Biochemist: The target is mouse StAR-related lipid transfer protein 4 (Stard4): ASISTKLQNTLIQYHSIKEDEWRVAKKVKDVTVWRKPSEEFNGYLYKAQGVMDDVVNNVIDHIRPGPWRLDWDRLMTSLDVLEHFEENCCVMRYTTAGQLLNIISPREFVDFSYTVGYEEGLLSCGVSVEWSETRPEFVRGYNHPCGWFCVPLKDSPSQSLLTGYIQTDLRGMIPQSAVDTAMASTLANFYSDLRKGLR

The starting nanobody, numbered sequentially, is: EVQLVESGGGLVQPGGSLRLSCAASGFTFSSYTYIGWVRRAPGKGEELVARISPSGGSTSYADSVKGRFTISADISKNTAYLQMNSLRVEDTAVYYCARKSATVSTGTKAFDYWGQGTLVTVSS

Co-folded model of the target and the binder:
Amino acid sequence: ASISTKLQNTLIQYHSIKEDEWRVAKKVKDVTVWRKPSEEFNGYLYKAQGVMDDVVNNVIDHIRPGPWRLDWDRLMTSLDVLEHFEENCCVMRYTTAGQLLNIISPREFVDFSYTVGYEEGLLSCGVSVEWSETRPEFVRGYNHPCGWFCVPLKDSPSQSLLTGYIQTDLRGMIPQSAVDTAMASTLANFYSDLRKGLR
Amino acid sequence: EVQLVESGGGLVQPGGSLRLSCAASGFTFSSYTYIGWVRRAPGKGEELVARISPSGGSTSYADSVKGRFTISADISKNTAYLQMNSLRVEDTAVYYCARKSATVSTGTKAFDYWGQGTLVTVSS
Repeated sequence: ASISTKLQNTLIQYHSIKEDEWRVAKKVKDVTVWRKPSEEFNGYLYKAQGVMDDVVNNVIDHIRPGPWRLDWDRLMTSLDVLEHFEENCCVMRYTTAGQLLNIISPREFVDFSYTVGYEEGLLSCGVSVEWSETRPEFVRGYNHPCGWFCVPLKDSPSQSLLTGYIQTDLRGMIPQSAVDTAMASTLANFYSDLRKGLR
Repeated sequence: EVQLVESGGGLVQPGGSLRLSCAASGFTFSSYTYIGWVRRAPGKGEELVARISPSGGSTSYADSVKGRFTISADISKNTAYLQMNSLRVEDTAVYYCARKSATVSTGTKAFDYWGQGTLVTVSS
């Protein structure tokens, strides 16, 4: 099976995980972040959910690999599409800023990205791939299967529900408490920054 | 080579309308690219007034032009447009078309290609 099909099926499986398996990690306004132990690595699978005041296509367009992402995402410092296969899938390389006063130094990731229909909305998902070129100013991290589901709200045609699943191995020697703080905060900040970028 | 060529500028009275065109060559519009319109007026600096992702149809506008300007694109003509209605004297500027693309290793938040600009003068 193709990497895109396996990735899509994995995200749909995460979206089916029962509510009682999740533990709340953070709440900020109307955004909730949960987590559970990852089956992919020694770490956590995070789930985040919140309502966006925009239609699905606009929300996902700002998240998927493309030119909009760097306009709003203050954590992401660069994004390059290294290979693209179709309009909806590519290999991208992106970098993140240092976090927690550089306790987490800048990271780079090389991910396969795939965007596809899901119910009345979209799923934009990804997973890191092997890429031999490295750069000394970055630590190469690894994203295990991750993605964003965005579906319209039936009673509010201008709004959508955005649900994300994230499990990132930051690599390197970072205290576990710093990792946990950074992951939960990054997801909460993602929603606030995206809301600003959509307006 | 990537080129962006603006046209449609001119002199117009307050309350009037103009339509700017940005003909692109050297690349095709895709989900990895957006086109923006940036204006430069004396004493006011640069302002990004509108952006469009032509293949996805996503758009964004500066507060100063919302409701008055409309950005659009014709993928078959590889051309973006800025429809400017209800023009005001403060809209007087040189208008530049610019590209931002993830497929050309831009790696930055900046536009990678710019047109030469077209002058819009709003005056009675």

All structures and effects on binding here are computed, not measured.

What happens with nanobody edits Ser31 to Thr and Ser53 to Asn?

Structural biologist: Predicted affinity falls. In CDR1, Thr31 keeps some hydrogen bonding to target Glu87 but loses the bond to its backbone, and neighboring Tyr32 loses its bonds to the backbone of target Glu86 and Cys89. In CDR2, Asn53 only grazes target Trp68, where serine packed, although binder Ser58 gains a hydrogen bond there.

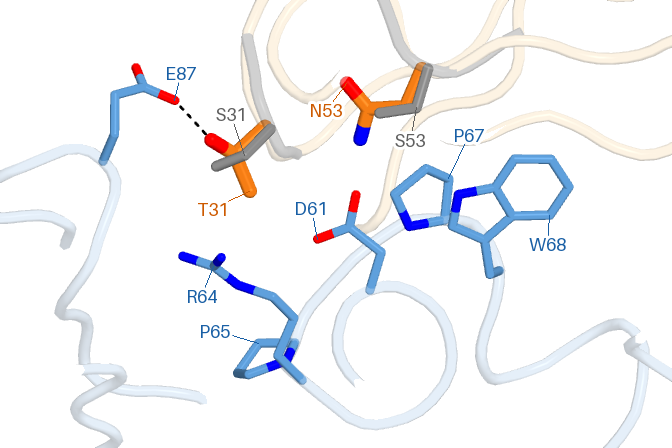
Ser31 to Thr and Ser53 to Asn, with old side chains gray, new ones orange, and target residues, including Trp68 and Glu87, blue. Here and below, any dashes link polar atoms that lie close in one sampled model; the text goes by what most predictions agree on, which may be fewer bonds.

Biochemist: What about Thr33 to Ser with Ser53 to Asn?

Structural biologist: This is predicted to be severely damaging. No reliable binding arrangement emerges, so contacts cannot explain it. Asn53 appears in both variants so far, making it a suspect, but it is not tested alone.

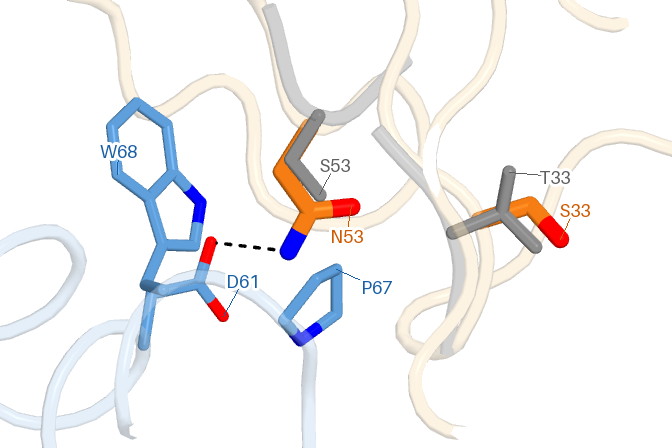
Thr33 to Ser and Ser53 to Asn beside target Pro67 and Trp68.

Biochemist: And Thr33 to Ser with Ser53 to Thr?

Structural biologist: Predicted affinity rises slightly, and this becomes the working design. Binder position 33, in CDR1, still only brushes target Pro67. Thr53 hydrogen-bonds to target Trp68 where serine packed against it, which may help, though the edits' effects cannot be separated.

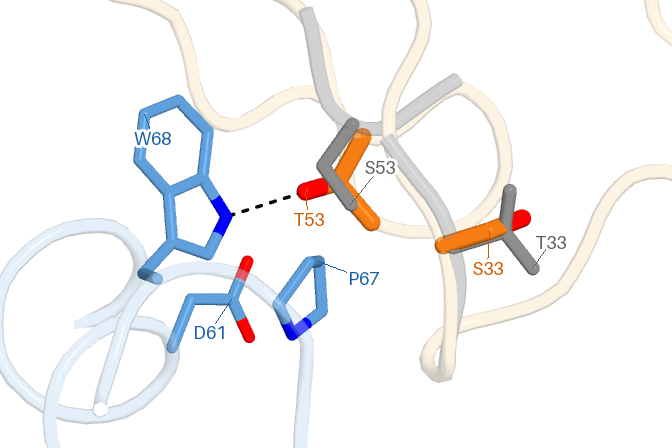
Thr33 to Ser and Ser53 to Thr near target Pro67 and Trp68.

Biochemist: From there, how do Ser33 to Val, Thr53 to Ser and Thr108 to Ile fare?

Structural biologist: They are predicted to be tolerated, without a gain, so the working design stays. Val33 remains marginal, Ser53 returns to packing against target Trp68, and position 108 in CDR3 has no lasting target contact either way. Binder Ser105 picks up hydrogen bonds to target Leu79 and Asp80, while binder Tyr32 loses its packing against target Pro65.

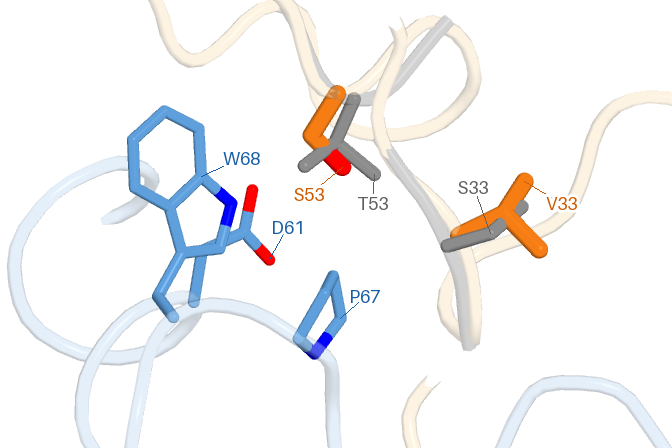
Ser33 to Val and Thr53 to Ser with target Pro67 and Trp68.

Biochemist: Suppose Ser33 to Val and Thr53 to Ser come with Thr108 to Val instead?

Structural biologist: Predicted affinity is essentially unchanged, and the edits are dropped. Val108 also finds no steady partner. Binder Ser55 gains a hydrogen bond to target Glu87, binder Val104 meets target Leu70, and binder Ala102 shifts its packing from target Gly66 to Leu79. New contacts evidently need not improve the prediction.

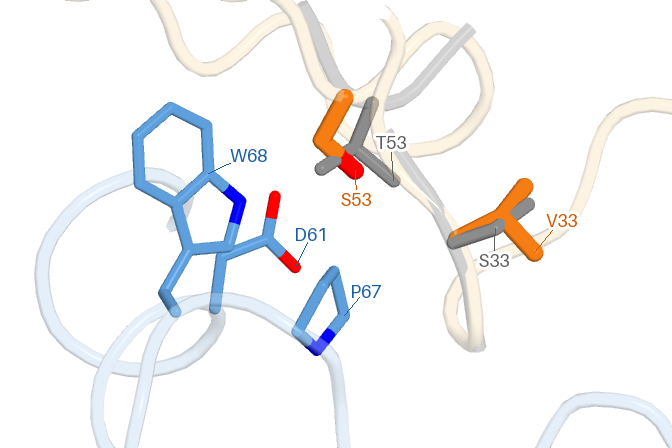
Ser33 to Val and Thr53 to Ser near target Asp61, Pro67 and Trp68.

Biochemist: What do Ser55 to Lys and Lys100 to Tyr do?

Structural biologist: They are predicted to diminish binding greatly, leaving no credible pose. Ser55 in CDR2 only skims target Glu87, but Lys100 in CDR3 forms a salt bridge with target Asp71, rests against target Pro67 and hydrogen-bonds to its backbone. Tyrosine cannot supply that positive charge, a plausible cause, although Lys55 may contribute.

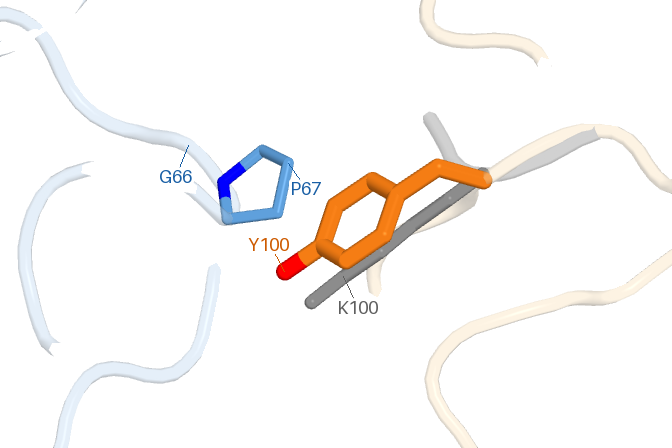
Lys100 to Tyr near target Gly66 and Pro67, with the old binder laid onto the new pose.

Biochemist: How about Thr53 to Ser with Ser101 to Thr?

Structural biologist: The pair is predicted to be slightly advantageous and is carried forward. Ser53 trades the hydrogen bond to target Trp68 for packing, while position 101 in CDR3 has no stable contact before or after. The contacts offer no clear reason for the gain.

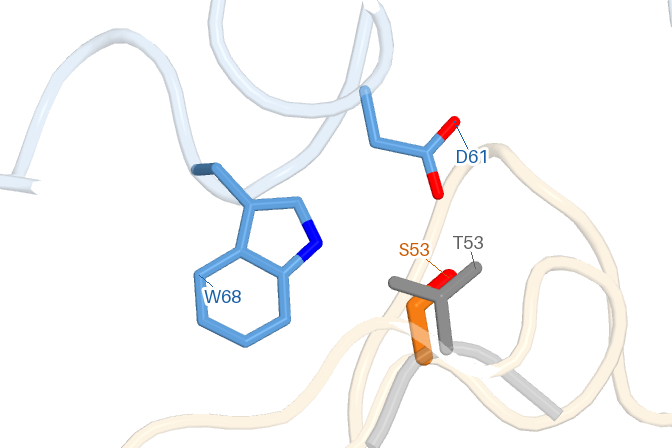
Thr53 to Ser beside target Asp61 and Trp68.

Biochemist: What follows from Ser33 to Thr, Ser53 to Thr and Thr101 to Ser?

Structural biologist: Predicted affinity decreases slightly, so the working design stands. Thr53 both packs against and hydrogen-bonds to target Trp68, and binder positions 33 and 101 stay peripheral. However, binder Lys100 loses its bond to the backbone of target Pro67, which might account for the dip.

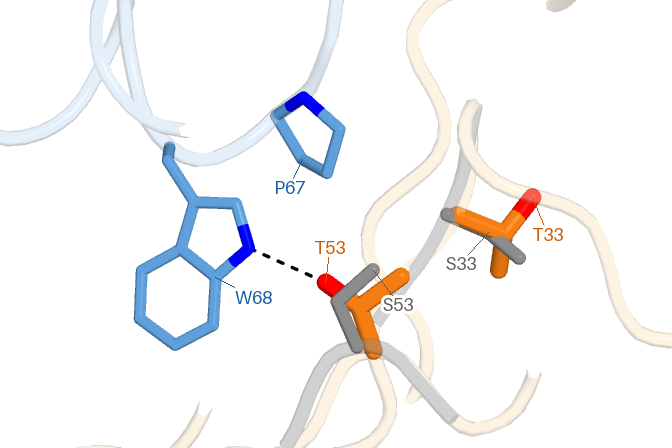
Ser33 to Thr and Ser53 to Thr beside target Pro67 and Trp68.

Biochemist: And Gly36 to His with Thr101 to Ser?

Structural biologist: This variant is predicted to be very harmful, with no trustworthy complex. Neither original residue has a steady target contact. Since the starting nanobody accommodates Ser101, I suspect that replacing tiny Gly36 in CDR1 with a bulky ring disturbs the nanobody's own structure.

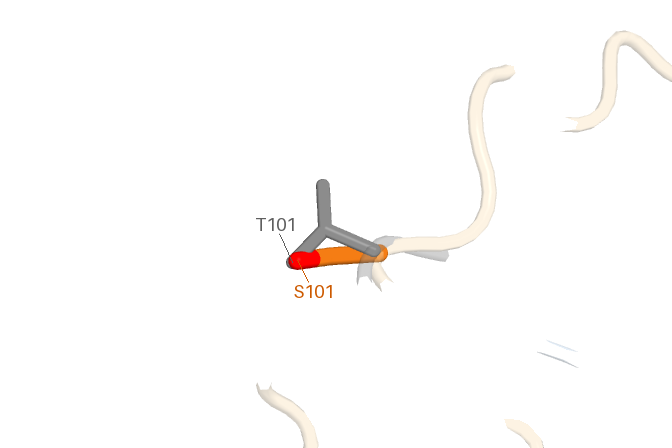
Thr101 to Ser, with no target residue close enough to draw.

Biochemist: What about Ser33 to Ile, Thr101 to Ser and Ser105 to Pro?

Structural biologist: Together they are predicted to boost binding, giving a new working design. Ile33 still just grazes target Pro67, and Ser101 makes no steady contact. In CDR3, Pro105 lightly touches target Asp80, where serine had no regular partner, and binder Thr103 gains packing against target Val81. Proline restricts the backbone and may favor a useful loop shape, but no variant isolates it.

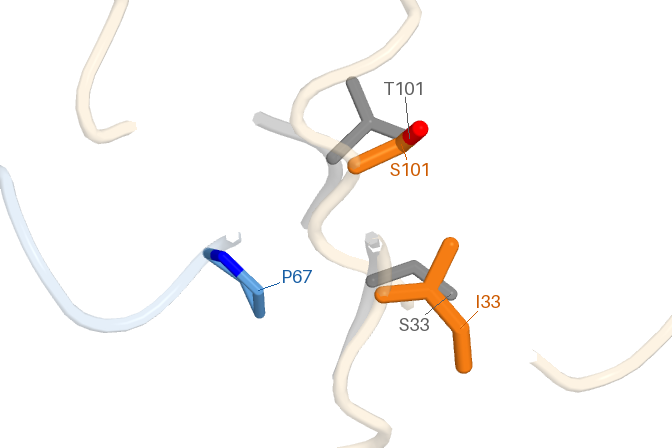
Ser33 to Ile and Thr101 to Ser with target Pro67.

Biochemist: What does Ser30 to Arg do alone?

Structural biologist: Predicted affinity falls sharply, and the nanobody cannot be placed with confidence. Ser30 in CDR1 sits at the fringe of target Glu87. Arginine might seem a natural partner for that acid, but its bulk could disrupt the neighboring contacts of binder Ser31 and Tyr32.

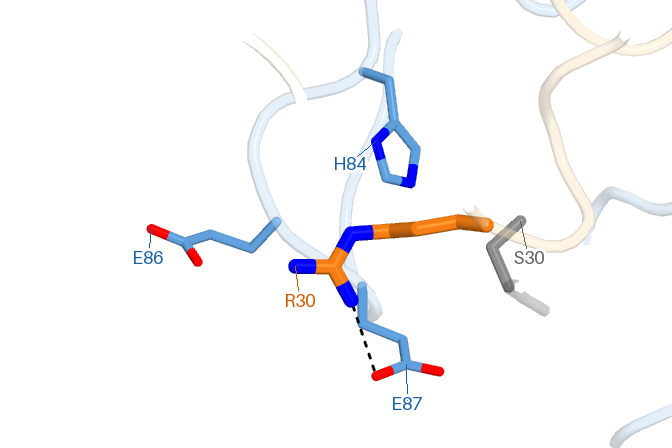
Ser30 to Arg near target His84, Glu86 and Glu87.

Biochemist: How do Ala102 to Met, Pro105 to Ser and Thr108 to Ile fare?

Structural biologist: These CDR3 edits are predicted to be damaging. Met102 keeps alanine's packing against target Gly66 and adds Leu79 and Val81, but loses the backbone-to-backbone hydrogen bond with Val81. Ser105 brushes target Asp71 instead of Asp80, and Ile108 stays unengaged. CDR1 also loses some contacts with target Glu86, Glu87 and Cys90. A new salt bridge from binder Asp63 to target Arg199 apparently cannot compensate.

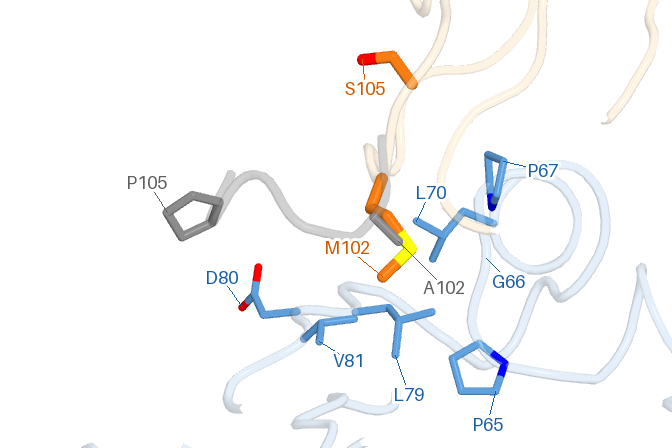
Ala102 to Met and Pro105 to Ser near target Gly66, Leu79, Asp80 and Val81.

Biochemist: And Ala102 to Leu, Pro105 to Ser and Thr108 to Val?

Structural biologist: Predicted affinity decreases here too. Leu102 packs like methionine and likewise loses the backbone bond to target Val81, which binder Val104 takes over. Ser105 only skims that valine, and Val108 replaces binder Lys109 against target Leu70. Bulk at position 102 may shift the loop, though both variants also remove Pro105.

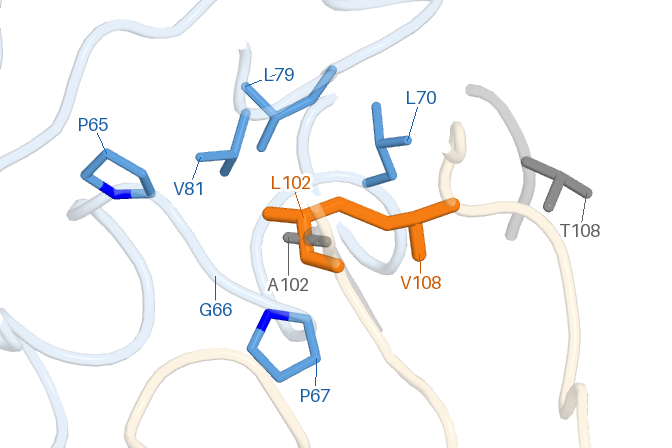
Ala102 to Leu and Thr108 to Val near target Gly66, Leu70, Leu79 and Val81.

Biochemist: What happens with Val104 to Thr?

Structural biologist: It is predicted to be harmful. Valine hardly reaches target Asp80, whereas the similarly sized but polar threonine lies against target Leu70 and pairs backbones with Leu79. Binder Thr103 gains hydrogen bonds, but binder Ala102 loses its backbone bond to target Val81, and binder Lys109 its packing against target Leu70. This suggests a less favorable seating of CDR3.

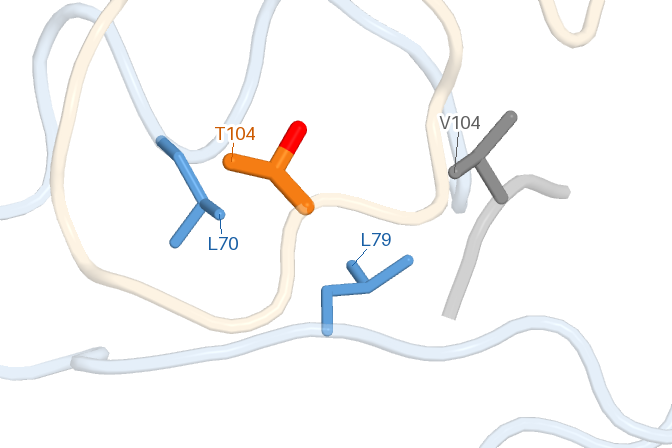
Val104 to Thr near target Leu70 and Leu79, with the old binder laid onto the new pose.

Biochemist: Which design is best overall?

Structural biologist: The working design, whose net edits are Thr33 to Ile and Ser105 to Pro: EVQLVESGGGLVQPGGSLRLSCAASGFTFSSYIYIGWVRRAPGKGEELVARISPSGGSTSYADSVKGRFTISADISKNTAYLQMNSLRVEDTAVYYCARKSATVPTGTKAFDYWGQGTLVTVSS

Its predicted affinity increases greatly over the start, with moderate confidence in the modelled interface.

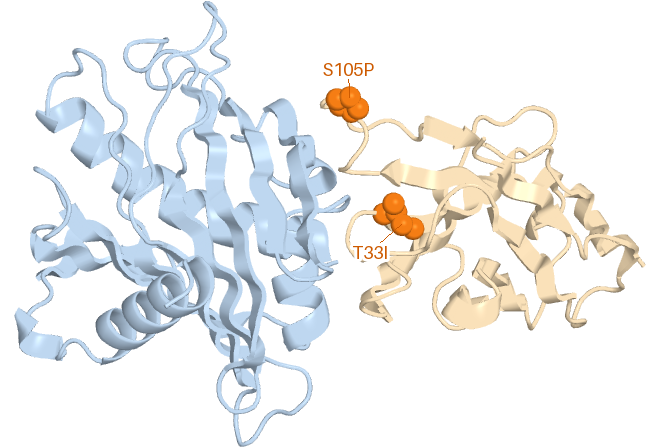
The final complex, with target pale blue, binder pale orange, and side chains that differ from the start as orange spheres.

Biochemist: So what does this target want from a binder?

Structural biologist: The predictions favor positive charges at binder Arg51 and Lys100 facing target Asp71. They favor aromatic rings at binder Tyr34, against target Pro67, Trp68 and Asp71, and at binder Tyr32, against target Val81, His84 and Cys90. Small hydroxyl side chains suit binder position 31, beside target Glu87, and binder positions 53, 58 and 60, around target Trp68. Several of these are never edited, so their roles rest on contacts alone.

In CDR3, the predictions favor small Ala102 pairing backbones with target Val81, alongside binder Val104 and Pro105, the latter in combination with Ile33. They argue against Arg30 and Thr104 in the binder and, less certainly because the edits come in groups, against Asn53, His36, bulk at position 102 and losing the charge of Lys100.